# Fitting a minibinder to archaeal ribosomal protein eL20

The surface this binder covers combines acidic side chains, basic ones and a nonpolar patch, spread over helices and neighboring strands. It belongs to eL20, a protein of the archaeal large ribosomal subunit.

Target sequence: MGQVSRKSMKAFRIVGHYPASKKKQGFTIDVVAPNEEDAQHRLFSHIGSRHRVQRRHIMIESISQIDPSTSTAPNVIHAFRDSITSTPTTSTDDSEE

Starting binder, 77 residues: PNYSLEEQVAIAREVFYNYPDSDFPSERARNTVLQMITGIKYGDIKPEEVDDSNYPMNEAEARIFRRIRREMLRRIQ

The two are predicted to dock like this:
């Protein structure tokens, strides 16, 4: 199912932690997804594949929808590249500042 | 008594979003209930097999989790 663009993709900022060695490892990760549960899934896949942590041990403390233009995460920037392009740039560069 | 997976997820979402954030003892509790829905949607668990022992929760969190799960299962079945 590659038609996720029909579901209005959003940017989510997820804060949480997981156990790493002998301490909790905190994270703040921006993900692209159509809703909160899909954002959680993407986060679980990301952490599980990179850190081999079972999803039941990943504690999610908050999920917030954010404006994609405020994210510096490469995956968000890349995913919303077309949205930025399709949103007409009003050319504030013409404003001399 | 099975809705399709998409219908089950839609029902679970409707039940979940009927609870205001203030009903949850913490954001973690809310996100843990959401984690249950995520697991159902992606085929990790069936709704009737959901159990609070699969998620790390304190007792207050587990109470709201079990309440919402019971409501979801009633609606789905």
């Amino acid at each position: 199912m590659g038609q996720v663009s029909r579901k209005s993709m959003k940017a989510f900022r997820i804060v949480g932690h997981y156990p790493a060695s002998k301490k909790k490892q905190g994270f703040t990760i921006d993900v692209v997804a159509p809703n909160e549960e899909d954002a959680q899934h993407r986060l679980f896949s990301h952490i599980g594949s990179r850190h081999r942590v079972q999803r039941r041990h990943i504690m999610i403390e908050s999920i917030s929808q954010i404006d994609p233009s405020t994210s510096t995460a490469p995956n968000v920037i890349h995913a919303f590249r077309d949205s930025i392009t399709s949103t007409p740039t009003t050319s504030t560069d013409d404003s001399e500042e | 008594p099975n809705y399709s997976l998409e219908e089950q997820v839609a029902i679970a979402r409707e039940v979940f979003y009927n609870y205001p954030d203030s009903d949850f003892p913490s954001e973690r509790a809310r996100n843990t209930v959401l984690q249950m829905i995520t697991g159902i949607k992606y085929g990790d668990i069936k709704p009737e097999e959901v159990d609070d022992s699969n998620y790390p929760m304190n007792e207050a969190e587990a109470r709201i989790f079990r309440r919402i799960r019971r409501e979801m299962l009633r609606r789905i079945q």

Nothing here is measured in a laboratory: every structure and outcome is a computed prediction. Each trial modifies the current lead, initially the starting binder, and is compared with it.

## Trial 1

Q: Binder Y42, on helix 2, hydrogen-bonds to target D38 and touches target H41, while binder loop residue N54 grazes target R56. What do Y42H and N54L do together?

A: The pair is predicted to be severely damaging, leaving no reliable binding arrangement. Histidine may be too short to reach target D38, but neither replacement is tested separately here.

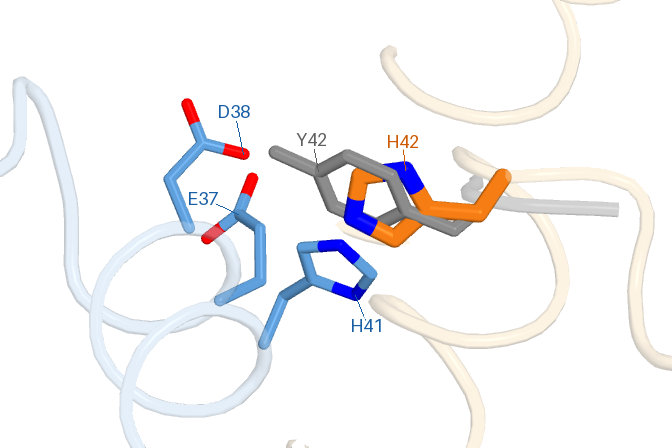
Y42H overlaid on the lead's pose near target E37, D38 and H41, with the old side chain gray, the new one orange and target residues blue. These views use one predicted model apiece and draw its polar contacts as dashes; a bond that most other predictions lack is treated as absent in the text.

## Trial 2

Q: Binder R13, on helix 1, forms a salt bridge with target E37. Binder Q35, on helix 2, lies against target Q40 and F44 and hydrogen-bonds to the target's R55 backbone. How do R13H and Q35W fare?

A: They score far below the lead, with no dependable pose. Histidine is mostly uncharged and probably gives up the salt bridge, though tryptophan's bulk could also matter.

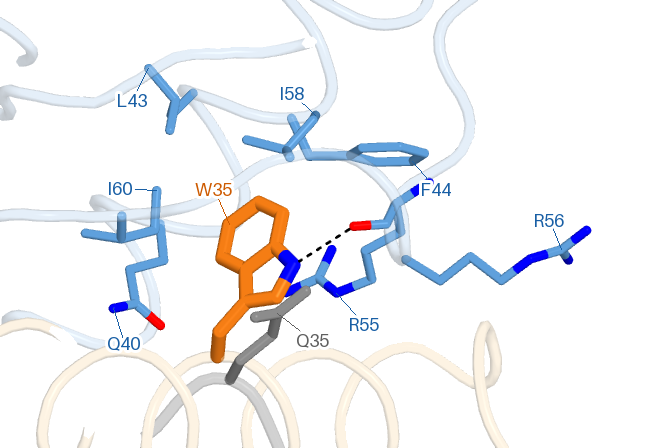
Q35W with target Q40, L43, F44, R55, R56, I58 and I60.

## Trial 3

Q: Binder P56 sits in a loop against target M59. What if P56E accompanies R13H, which alters the salt-bridge partner of target E37?

A: The predicted effect is strongly negative, and the binder's placement is uncertain. R13H appears in both this trial and the last, casting suspicion on it without isolating it.

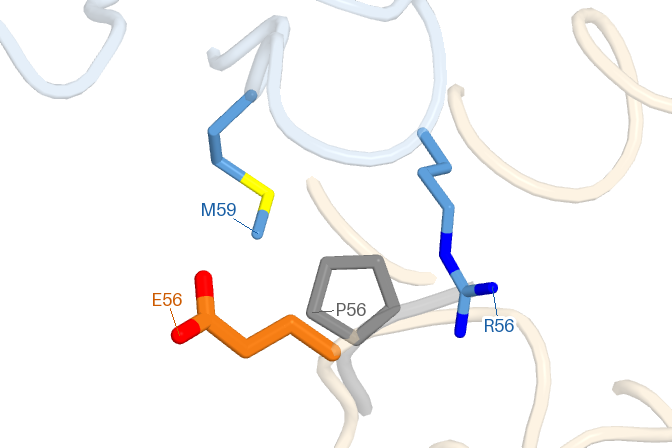
P56E overlaid on the lead's pose near target R56 and M59.

## Trial 4

Q: What happens when Q35W, beside target Q40 and F44, joins Y42H, which replaces the tyrosine bonded to target D38?

A: This is predicted to destabilize the complex greatly, and no trustworthy pose emerges. Either change to the contact face of helix 2, or their combination, could be responsible.

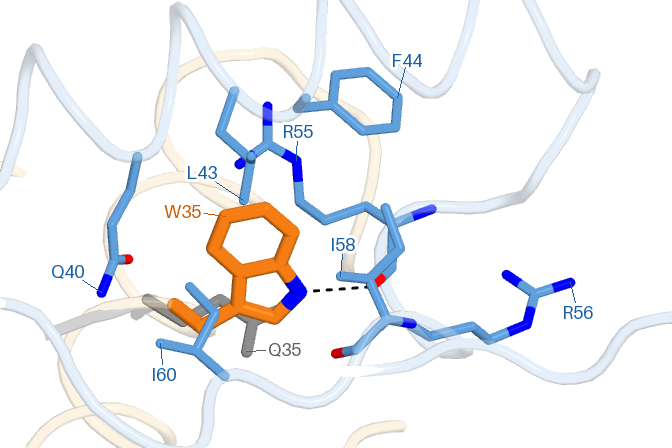
Q35W among target Q40, L43, F44, R55, R56, I58 and I60.

## Trial 5

Q: Binder L34, on helix 2, rests against target E36, E37 and Q40. With such polar neighbors, what does L34Q do?

A: Alone, it is predicted to be severely damaging, with no credible docking. Polar side chains have nonpolar stems, and leucine probably covers these better than glutamine can.

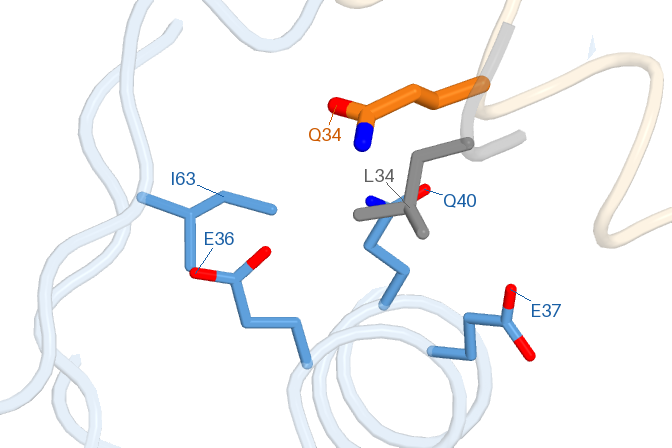
L34Q with target E36, E37, Q40 and I63.

## Trial 6

Q: Binder Q35 contacts target Q40, F44 and R55. How does Q35W behave by itself?

A: It is predicted to be tolerated, scoring level with the lead, and is not kept. The ring additionally reaches target L43, I58 and I60, but binder N31 and T38 lose backbone hydrogen bonds to target I60 and E37, so gains and losses may cancel. This points to R13H and Y42H, at least alongside tryptophan, as the trouble in trials 2 and 4.

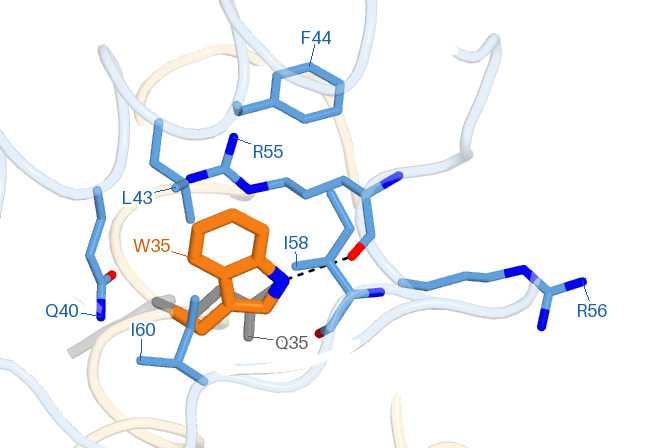
Q35W beside target Q40, L43, F44, R55, R56, I58 and I60.

## Trial 7

Q: Now Q35W, facing target Q40 and F44, is paired with P56E, replacing the proline against target M59. What follows?

A: The pair is predicted to be advantageous and becomes the current lead. Binder W35 covers the same nonpolar patch, while binder E56 hydrogen-bonds to target H17 and forms a salt bridge with target K24. Since tryptophan alone is neutral, glutamate appears to supply the gain in this setting, perhaps through charge pairing.

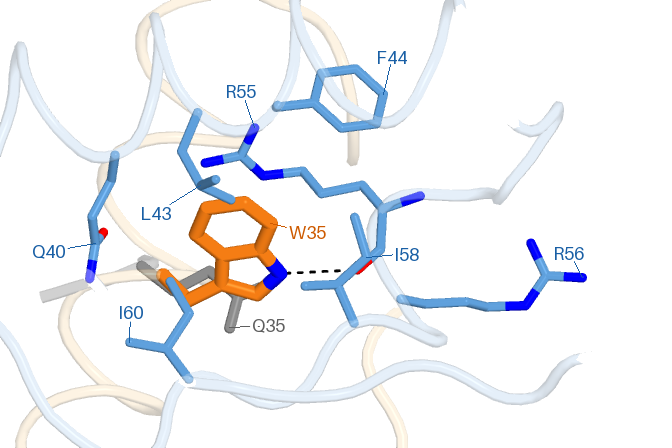
Q35W amid target Q40, L43, F44, R55, R56, I58 and I60.

## Trial 8

Q: On helix 2, binder T38 hydrogen-bonds to target Q40 and R55, and binder G39 only brushes target R55. What comes of T38V with G39L?

A: The predicted effect is positive, and both are carried forward. Valine meets target Q40, H41 and F44, while leucine lies against target F44, R55 and R56. Burying the phenylalanine plausibly outweighs threonine's lost hydrogen bonds, though the credit cannot be divided.

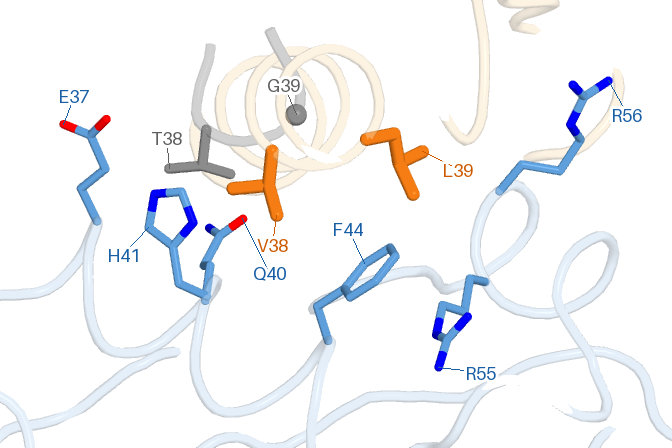
T38V and G39L with target E37, Q40, H41, F44, R55 and R56.

## Trial 9

Q: Binder E49, in a loop, makes a salt bridge with target R56. What does E49V change?

A: The variant scores below the lead. Valine hardly reaches the arginine and cannot complement its charge, which likely explains the drop.

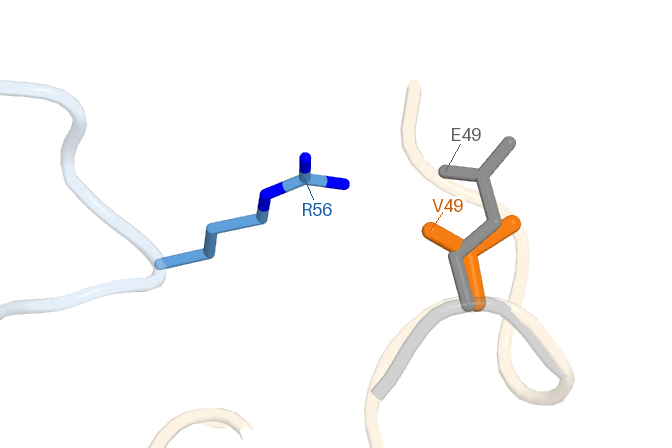
E49V and target R56.

## Trial 10

Q: Binder L39 touches target F44, R55 and R56. Binder Y55, in a loop, bonds to the target's R56 backbone and lies along target H57, I58 and M59. How do L39K and Y55L fare?

A: They are predicted to destabilize the complex sharply, leaving its geometry unresolved. Lysine would put positive charge beside arginines, a plausible cause, although the tyrosine's hydroxyl disappears too.

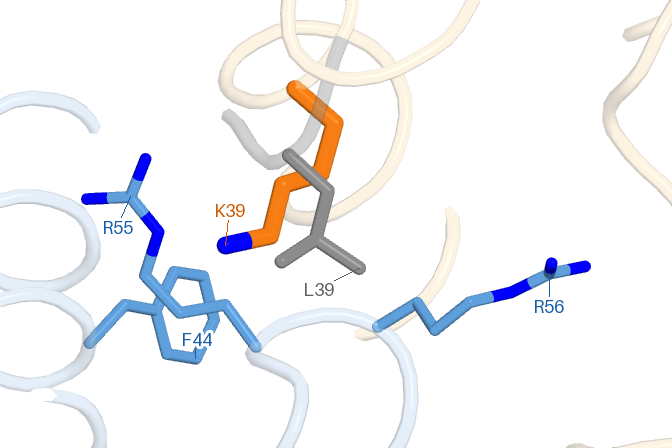
L39K with target F44, R55 and R56.

## Trial 11

Q: Binder W35 covers the patch around target L43, F44, I58 and I60, and binder Y55 runs along target H57 to M59. What about W35S with Y55I?

A: The pair is predicted to be tolerated, with no real change, and the lead stays. Serine hydrogen-bonds to target Q40 and touches target F44, while isoleucine retains only target M59. The shrunken contacts do not explain the even result, but neither aromatic ring seems essential, making L39K the likelier culprit in trial 10.

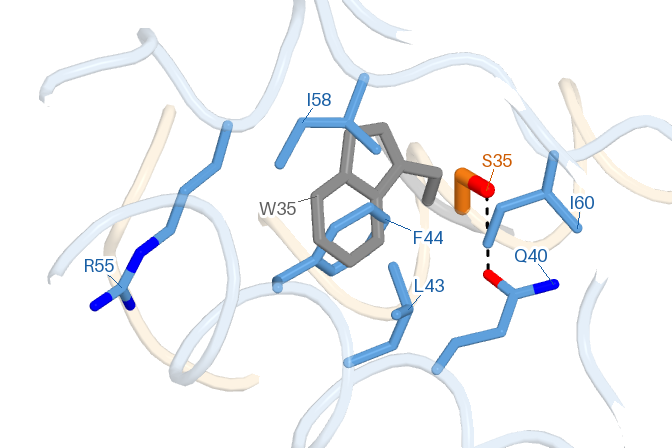
W35S with target Q40, L43, F44, R55, I58 and I60.

## Trial 12

Q: In the current lead, binder Y42 hydrogen-bonds to target H41 and leans on target H41 and F44. What does Y42H do here?

A: It scores above the lead and takes its place. Histidine keeps the bond to target H41 and the contact with F44, so contacts alone do not explain the gain. Unlike in trials 1 and 4, the tyrosine being replaced has no bond to target D38, which may make a shorter ring acceptable.

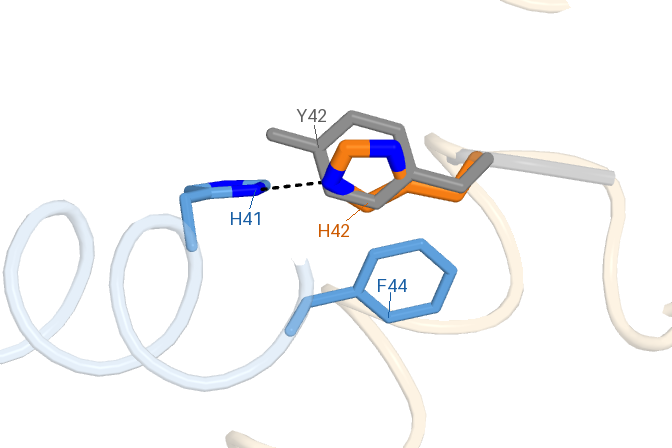
Y42H with target H41 and F44.

## Trial 13

Q: On helix 1, binder R13 forms a salt bridge with target E37, and binder Y17 hydrogen-bonds to the same glutamate. What results from R13K and Y17W?

A: The predicted effect is negative. Lysine preserves the salt bridge, but tryptophan finds no lasting target contact. The missing hydroxyl is the more evident loss, though lysine may also be a poorer partner than arginine.

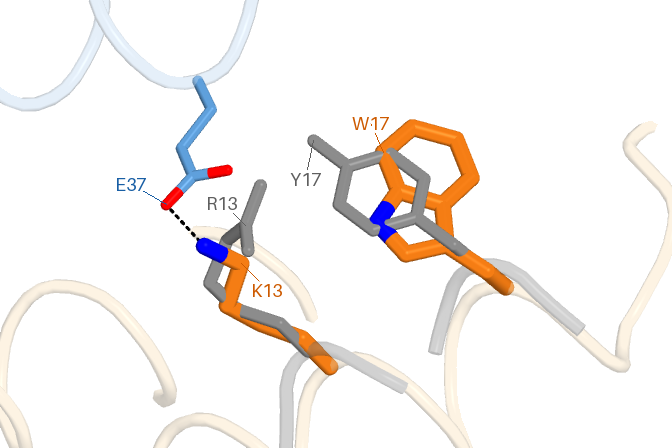
R13K and Y17W with target E37.

## Trial 14

Q: Binder E27, on helix 2, touches target S62 and bonds to the target's I63 backbone. Binder E56 now only skims target H17, K24 and M59. How do E27A and E56Y fare?

A: Together they are predicted to be damaging. Alanine just grazes target E61, and tyrosine target M59. Losing the hydrogen bond to the strand may be responsible, but so may losing the charge near target K24.

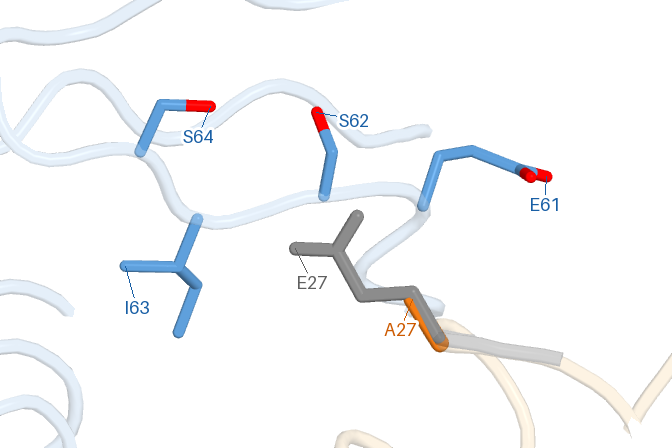
E27A with target E61, S62, I63 and S64.

## Trial 15

Q: Binder I45, in a loop, rests against target R56. What does I45E do?

A: It scores below the lead. Glutamate does form a salt bridge with the arginine, but binder D44 loses its backbone hydrogen bond to that residue. The new charge pair may not repay the disturbed loop and the loss of a nonpolar side chain.

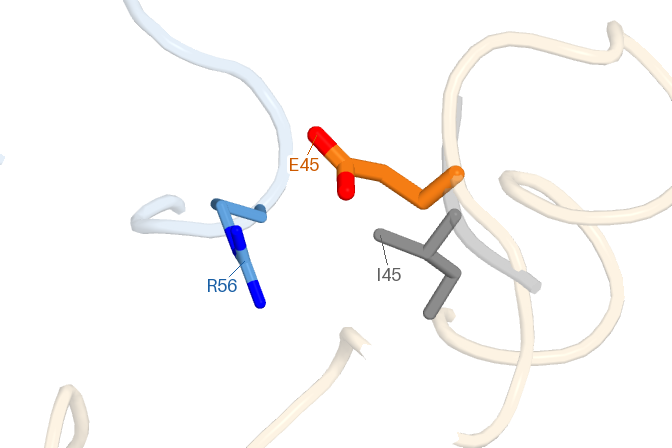
I45E and target R56.

## Trial 16

Q: On helix 2, binder R30 makes a salt bridge with target E36, and binder K41 touches target H41. What is the effect of R30E with K41H?

A: The predicted effect is strongly negative, with no convincing pose. Reversing the charge opposite target E36 probably turns attraction into repulsion, though K41H may contribute.

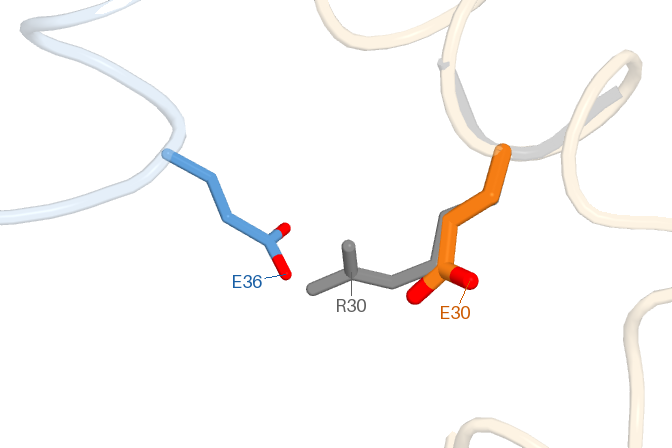
R30E overlaid on the lead's pose near target E36.

## Trial 17

Q: Binder W35 and L39 both touch target F44 and R55. What happens with W35L and L39E?

A: The variant scores far below the lead and cannot be placed reliably. Position 35 has accepted glutamine and serine, so suspicion falls on L39E. Both charged replacements at 39 accompany large losses, suggesting that covering target F44 matters more than pairing with the arginines, although neither is tested alone.

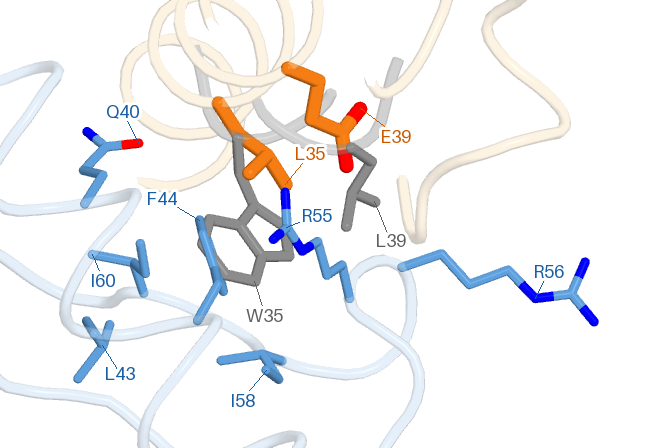
W35L and L39E with target Q40, L43, F44, R55, R56, I58 and I60.

## What this target wants

The best design comes from trial 12. It carries Q35W, T38V, G39L, Y42H and P56E, and scores far above the starting binder, with a confidently predicted interface.

Final binder: PNYSLEEQVAIAREVFYNYPDSDFPSERARNTVLWMIVLIKHGDIKPEEVDDSNYEMNEAEARIFRRIRREMLRRIQ

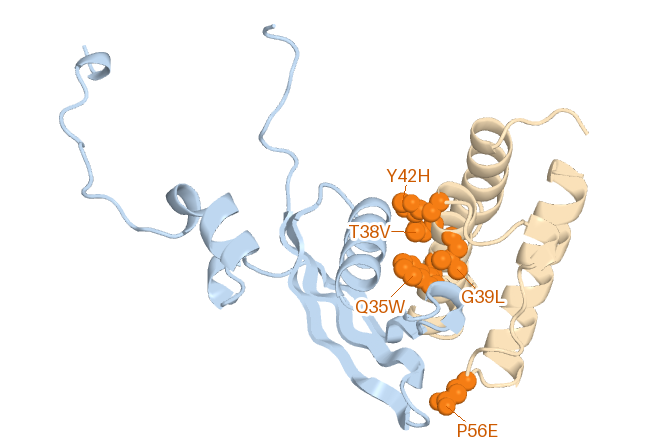
The final complex, with the target pale blue, the binder pale orange and side chains that differ from the start as orange spheres.

The predictions favor a nonpolar center on binder helix 2: L34 against target E37 and Q40, with V38 and L39 around target F44. Binder W35 covers the adjoining patch, but that position appears flexible. Histidine at binder position 42 is favored beside target H41 only in the remodeled interface.

Around this center, they favor retaining complementary polar groups: binder R13 and Y17 for target E37, R30 for target E36, and E27 for the target's I63 backbone. In the binder's loops, they favor nonpolar I45 and acidic E49 near target R56, and glutamate at 56, although its contacts fade in later leads.

They disfavor glutamine at binder position 34, glutamate at 45 and valine at 49. On evidence from paired replacements only, they also argue against charge at 39, histidine at 13 and an acid at 30.